# Tuning a minibinder against a Roadblock/LAMTOR2 domain

The binder covered a surface of helices, strands and a loop on a Roadblock/LAMTOR2 domain-containing protein from Nitrososphaeria, where aromatic and aliphatic side chains lay among charged ones. The 67-residue minibinder met this surface with three helices and a loop of its own.

Target sequence: MDKNDSSNSSASATVADAEKLNFQNKCVDFLNISDKIRYVGILNKFGRTIAGKLRKGTRPLLNPEQARDEHFIESVRQQLRNSFDASIGKTLFSITKNEHVTLILIPSQSREVLYYITTDKEVTLDRVNDIITKVKELE

Starting binder: MTPAELIAEAERLVQQYKDLEGEQYSDEEYAANYGGVFISDPDVLGRFESIFVAYVAVIRELRRQLQ

Computed backbone of the complex, before any changes:
């Protein structure tokens, strides 16, 4: 930032804007995989949500503080599980099924982010598998 | 550190993380963006990283001592 004249500042801002737009577009693309998807978030590996998209008309079940806590918890969980990779391989995805929602957590190909996808409670295992497959095709 | 001290340190780190988030955005901004607040400032990103990494290390140490 300190050495950015207008040309350098414009190039740096363009890179950051492109990265932001890329994550936002991924959220939209993933949300469109299935009408059963309520929310798509992209978490960095240090506990922050860097992009998110809620299906129009869907009401959040968690307030902002709860949502941040849960995203932080899921990032911590994945970080702790990574210590088992040498023994059982890398995490491909995880599923948490609650009474009202199902969470699908998918480490990205680069493993720099986690795709955080929630669906309604009645999503079948076949539908979950289809969603995971299409996420990996689109990323 | 004792287990009690490690638990207190973990709580302190979570509070530091939340305080840093409050410096960057309000609950209202977070909700309006569906949690997707993008931050590009490397100094801010580094502070989040440092707190998170420290938290994970505290949890790992606590588990080691309780085994």
């Amino acid at each position: 930032m300190d050495k950015n004249d207008s040309s350098n500042s414009s190039a740096s801002a363009t890179v950051a804007d492109a990265e932001k737009l890329n994550f936002q577009n991924k959220c939209v693309d993933f949300l469109n995989i299935s009408d059963k998807i309520r929310y798509v978030g992209i978490l960095n590996k240090f506990g922050r949500t860097i992009a998110g998209k809620l299906r129009k008309g869907t009401r959040p079940l968690l307030n902002p503080e709860q949502a941040r806590d849960e995203h932080f918890i899921e990032s911590v969980r994945q970080q702790l599980r990574n210590s088992f990779d040498a023994s059982i391989g890398k995490t491909l995805f995880s599923i948490t099924k609650n009474e009202h929602v199902t969470l699908i957590l998918i480490p990205s190909q680069s493993r720099e982010v986690l795709y955080y996808i929630t669906t309604d409670k009645e999503v079948t295992l076949d539908r979950v598998n289809d969603i995971i497959t299409k996420v990996k095709e689109l990323e | 550190m004792t287990p009690a001290e490690l638990i207190a340190e973990a709580e302190r780190l979570v509070q530091q993380y939340k305080d840093l988030e409050g410096e960057q955005y309000s609950d209202e901004e977070y909700a309006a963006n569906y949690g997707g607040v993008f931050i590009s400032d490397p100094d801010v990103l580094g502070r989040f990283e440092s707190i998170f990494v420290a938290y994970v290390a505290v949890i790992r140490e606590l588990r080691r001592q309780l085994q």

All structures and outcomes here were computed predictions, untested by experiment. Each variant was made by mutating the best design so far, initially the starting binder, and was carried forward only if it ranked higher.

## The binder's loop against the target's strands

The Y34M variant looked, in prediction, like neither a better nor a worse binder than the start. Like tyrosine, methionine lay against target G52 and L54, and its backbone hydrogen-bonded to target Y39. The aromatic ring therefore seemed dispensable at this loop position.

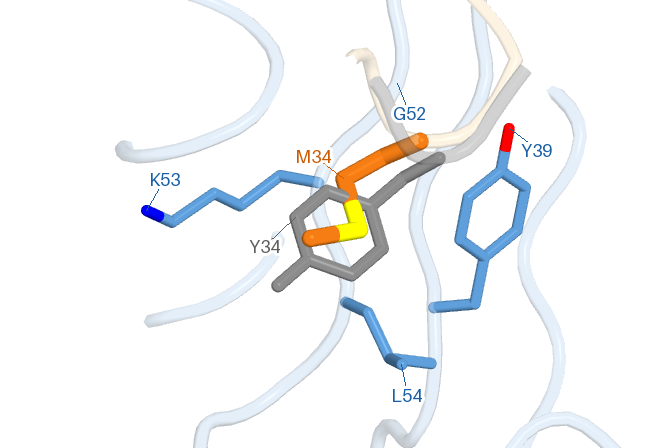
Y34M, with the old side chain in gray, the new one in orange, and target Y39, G52, K53 and L54 in blue. These views use one predicted model apiece and draw its polar contacts as dashes; the text goes by what most predictions agree on, which may be fewer bonds.

With the start as the baseline, Y34P lowered predicted affinity. Proline kept the bond to target Y39 and the contact with L54 but lost G52, while binder Y17 stopped packing against target G47. Proline's ring restricts the backbone, which may have suited this loop poorly.

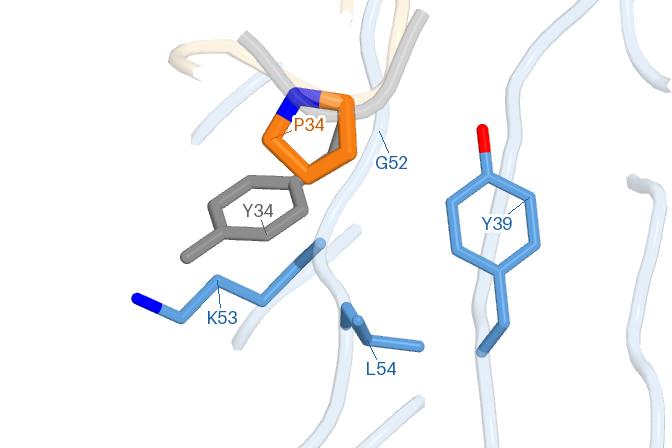
Y34P beside target Y39, G52, K53 and L54.

## Helix 3 and the loop before it

The modelled interface for F52T was worse than that of the start. From helix 3, phenylalanine had reached target F46, G47, F72, S75, V76 and Q79. Threonine touched only F46 and F72, and its new hydrogen bond to the F46 backbone apparently could not replace a large ring on this mostly nonpolar patch. Binder V14 and Y17 also lost packing.

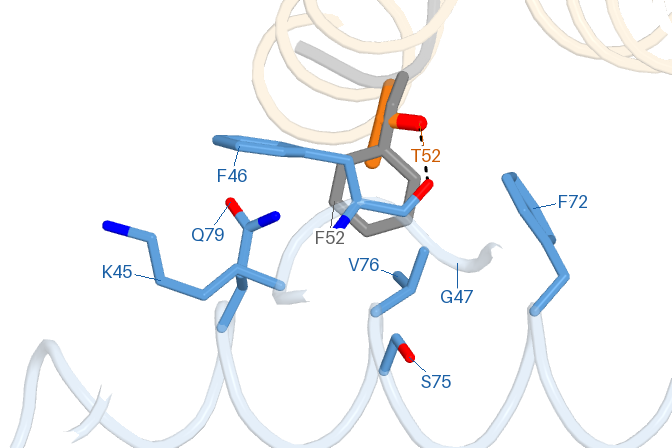
F52T among target F46, G47, F72, S75, V76 and Q79.

The variant combining I39L and L45E looked about as good as the start in the model. Binder residue 39 shifted from target R48 to I50, while E45 in helix 3 formed a salt bridge with R48, which leucine had only grazed. Losses elsewhere, including the salt bridge from binder K18 to target E65, may have offset the gains.

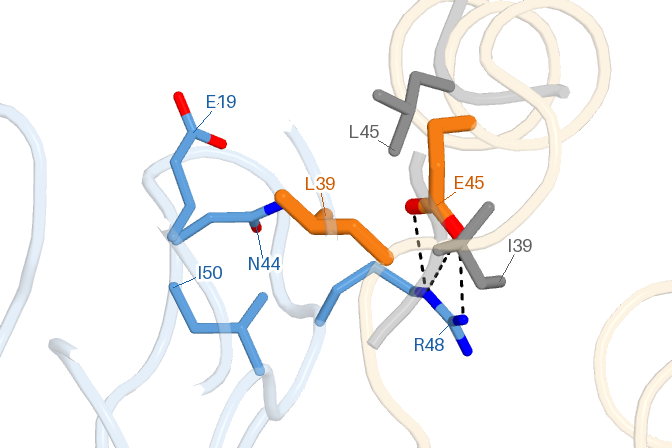
I39L and L45E near target E19, N44, R48 and I50.

Against the same baseline, V37P with V53E sharply lowered predicted affinity, and no reliable binding pose emerged. The backbone of binder V37 had hydrogen-bonded to target R48, and V53 had rested on target F46. Proline might have distorted the loop, or glutamate might have been unwelcome beside an aromatic ring, but their effects could not be separated.

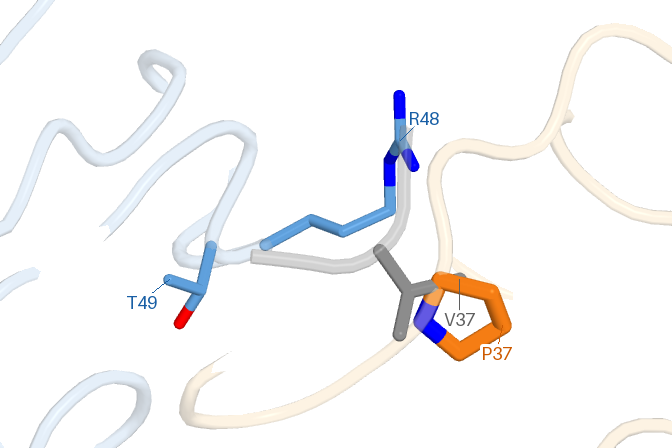
V37P beside target R48 and T49.

The predicted interface for F38M with F52L was far worse than the starting one, and the binder could not be placed with confidence. In the loop, F38 had lain against target E19, K20 and F23, while F52 had covered the patch around target F72. Removing both rings plausibly weakened two separate footholds.

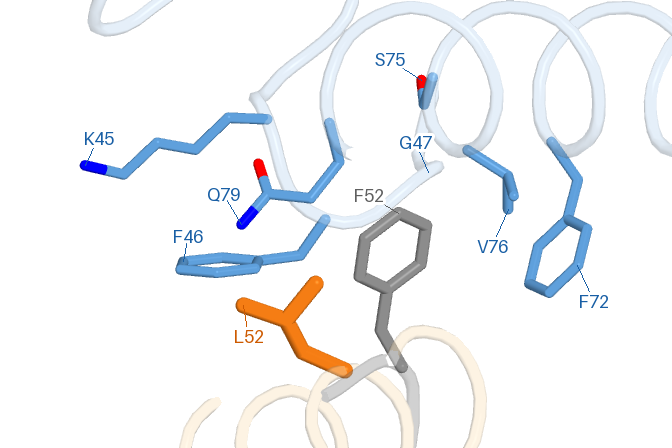
F52L from the F38M and F52L variant, laid onto the earlier design's pose near target F46, F72, V76 and Q79.

The E49Y variant was predicted to be a far worse binder than the start. This helix 3 glutamate had leaned on target F46. Tyrosine might seem a natural partner for that ring, but its bulk may not have fitted; without a trustworthy pose, the cause remained uncertain.

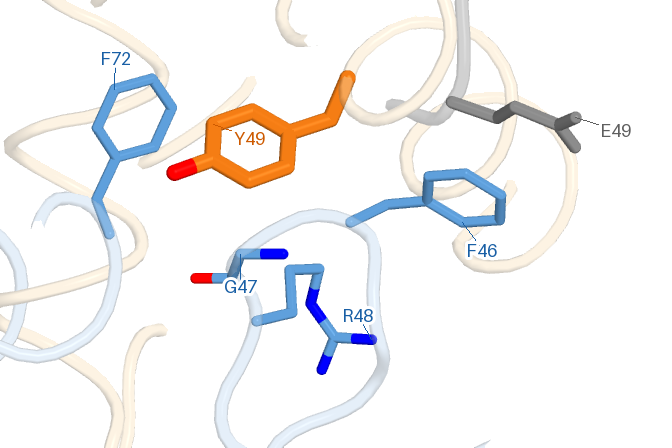
E49Y laid onto the earlier design's pose, with target F46, G47, R48 and F72.

Relative to the start, F48D greatly reduced computed affinity and left the pose unresolved. Binder F48 had packed against target R48. Although aspartate can pair with arginine, it lacks the ring's broad surface and favors helices less, either of which could have mattered in helix 3.

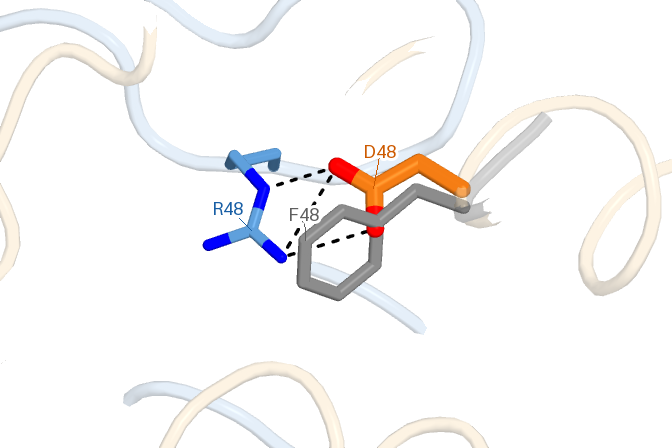
The binder's F48D mutation beside target R48.

The modelled interface for L45H with F52L was far worse than that of the start, with no dependable pose. L45 had only brushed target R48, whereas F52 had been extensively engaged. Every variant replacing F52 fared poorly, suggesting that its ring mattered, although histidine could have contributed here.

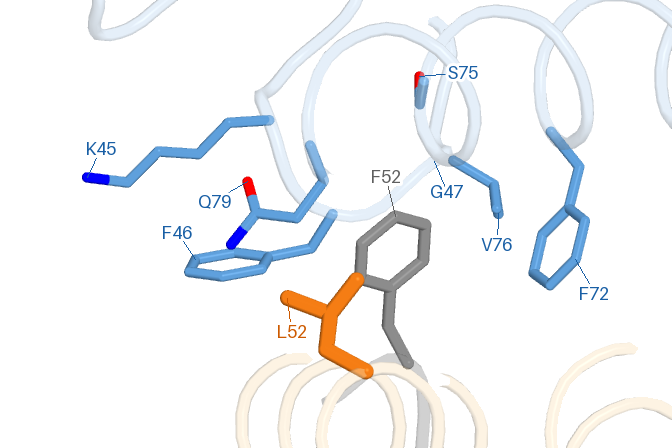
F52L from the L45H and F52L variant, laid onto the earlier design's pose near target F46, F72, V76 and Q79.

## Around the target's R48 and R68

The I39E variant looked like a better binder in prediction and became the best design so far. Isoleucine had rested against target R48, which glutamate scarcely reached. Binder Y25 replaced Y17 in packing against that arginine, and binder D27 lost its contacts with target P64 and R68. A negative charge near R48 may have helped, but the contacts did not clearly explain the gain.

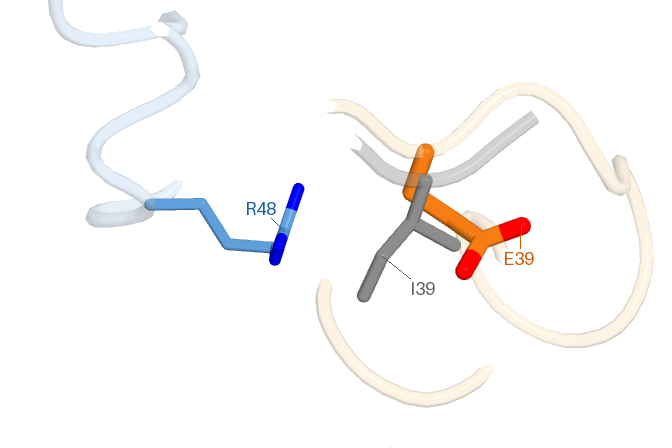
I39E beside target R48.

With the I39E design as the baseline, E21W lowered predicted affinity substantially. In helix 1, glutamate had formed a salt bridge with target R68; tryptophan instead spread over target R48, T49 and R68. Binder D27 regained its contacts, but Y17 and Y25 lost packing. The larger surface apparently did not compensate for the lost charge pair and disturbed neighbors.

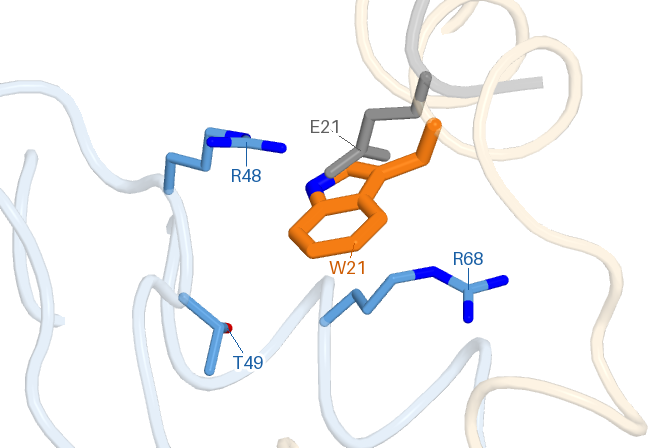
E21W among target R48, T49 and R68.

The computed interface for E39D was about equal to that of the best design so far, so E39 stayed. The shorter aspartate formed a salt bridge with target R48, as did binder E21, but binder Y25 and V37 lost their contacts with that arginine. The new interactions seemed merely to replace old ones.

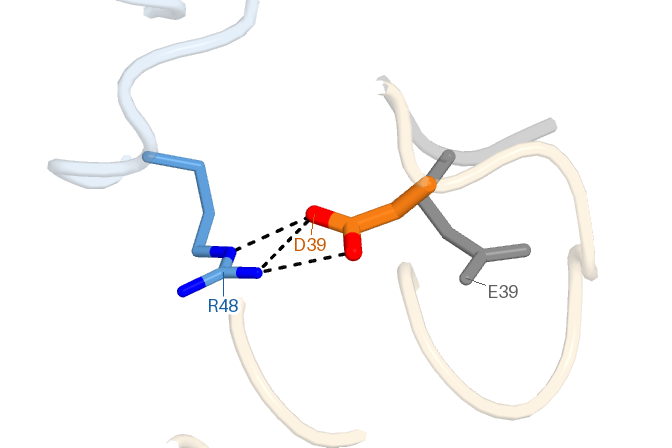
E39D beside target R48.

## The loop beside the target's K53 and L54

The Y34G variant was predicted to bind better than the best design so far and was carried forward with E39. Glycine gave up tyrosine's packing against target Y39 and L54 but kept the backbone hydrogen bond to Y39. Binder F38 gained a backbone-to-backbone hydrogen bond with target I50, and binder D27 replaced E21 as the salt-bridge partner of target R68. Glycine's flexibility may have let the loop settle against the strand, consistent with methionine's neutral result and proline's penalty.

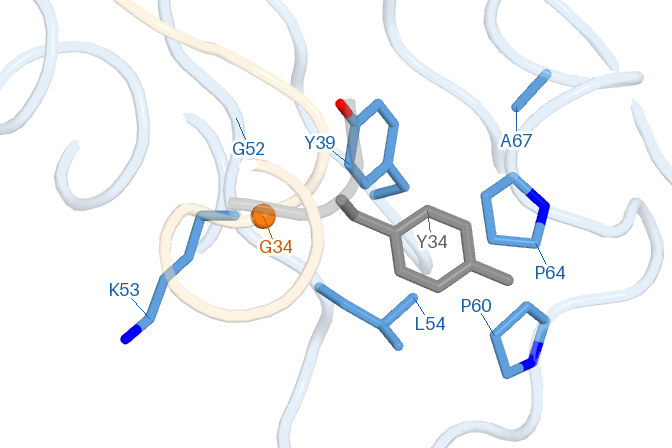
Y34G near target Y39, G52, K53 and L54.

Against this new baseline, E21W with G34Q lowered expected affinity. Tryptophan lay against target R48 and R68, where glutamate had made little contact, and glutamine touched target K53 and hydrogen-bonded to the L54 backbone. However, binder D27 lost its salt bridge to R68. Tryptophan had already been harmful alone, so glutamine's share was unclear.

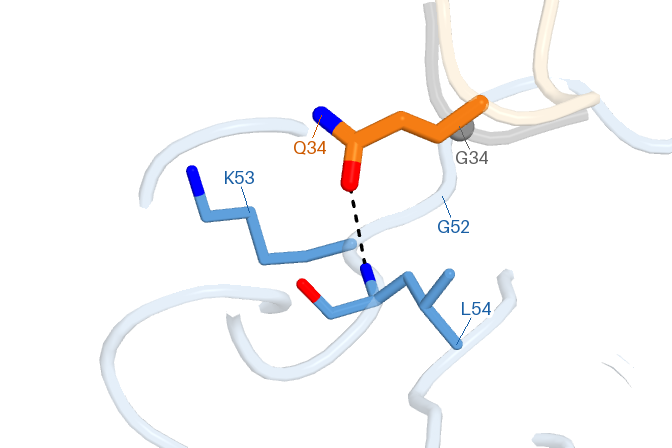
G34Q beside target G52, K53 and L54.

## Helix 2 and the loop against the target's helices

The predicted interface for Y30W with E39I was better than that of the best design so far, and both mutations were kept. In helix 2, tyrosine had touched only target R68, whereas tryptophan covered P64, A67, R68 and H71. The restored isoleucine again met target R48, and binder E21 recovered its salt bridge with target R68. The broader ring plausibly suited this helical surface, though neither mutation could be credited alone.

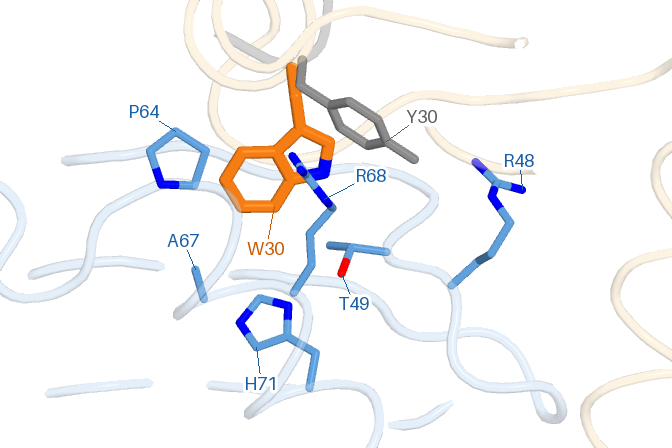
Y30W among target P64, A67, R68 and H71.

The D27Q variant looked, in the model, like a worse binder than the best design so far. From helix 2, aspartate had contacted target P64 and formed a salt bridge with R68. Neutral glutamine hardly reached either, suggesting that the charge helped seat the helix. The binder's loop also lost backbone bonds to target K53 and I50.

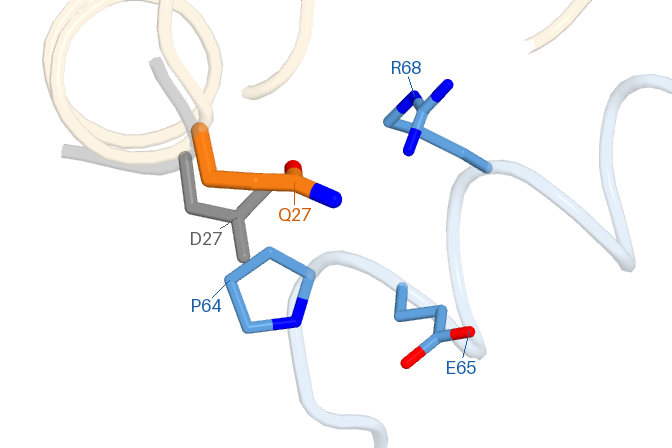
D27Q near target P64, E65 and R68.

Compared with the same design, F38A lowered predicted affinity. Phenylalanine had nestled against target A16, E19, K20 and F23 while its backbone bonded to I50. Alanine only skimmed K20 and lost that bond, so the ring probably both supplied packing and positioned the loop.

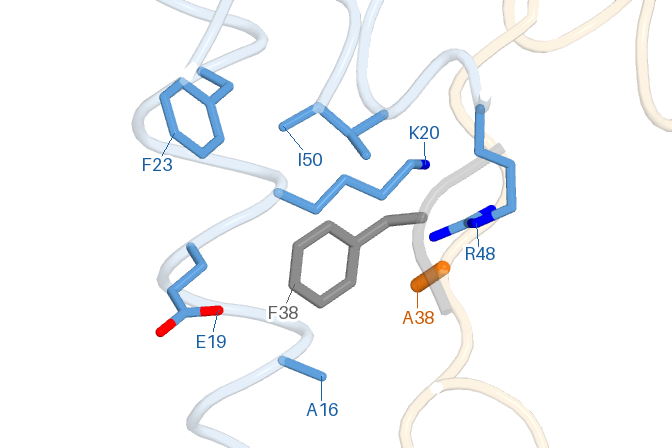
F38A near target A16, E19, K20, F23 and I50.

## What the target's surface favored

The best design overall came from the Y30W and E39I variant and was predicted to bind far better than the start. Because position 39 had returned to isoleucine, its net mutations were Y30W and Y34G.

Final binder: MTPAELIAEAERLVQQYKDLEGEQYSDEEWAANGGGVFISDPDVLGRFESIFVAYVAVIRELRRQLQ

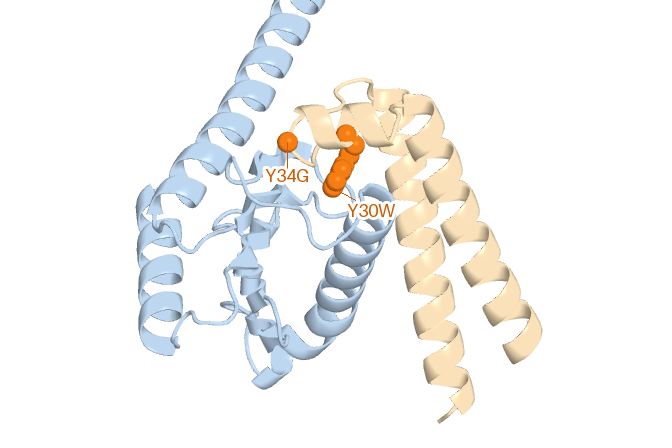
The final complex, with the target in pale blue, the binder in pale orange, and the Y30W and Y34G changes as orange spheres.

The predictions favored aromatic anchors on the binder: F52 on the patch around target F46 and F72, F38 against target F23 and its neighbors, and F48 beside target R48. Binder W30 on the target's P64 to H71 stretch probably helped too. In the loop, they favored a flexible glycine at position 34 and backbone hydrogen bonds to the target's strands. Acidic side chains at binder positions 21 and 27 suited target R68, while binder Y17, never varied, hydrogen-bonded to the backbone of the target's F46 to R48 loop. Binder position 39 accepted either aliphatic or acidic residues.

The predictions disfavored shrinking the phenylalanine anchors, neutralizing D27, placing proline at binder position 34 (and possibly 37), and putting bulky aromatics at binder positions 21 or 49. Added contacts were not enough on their own, particularly when they displaced existing ones.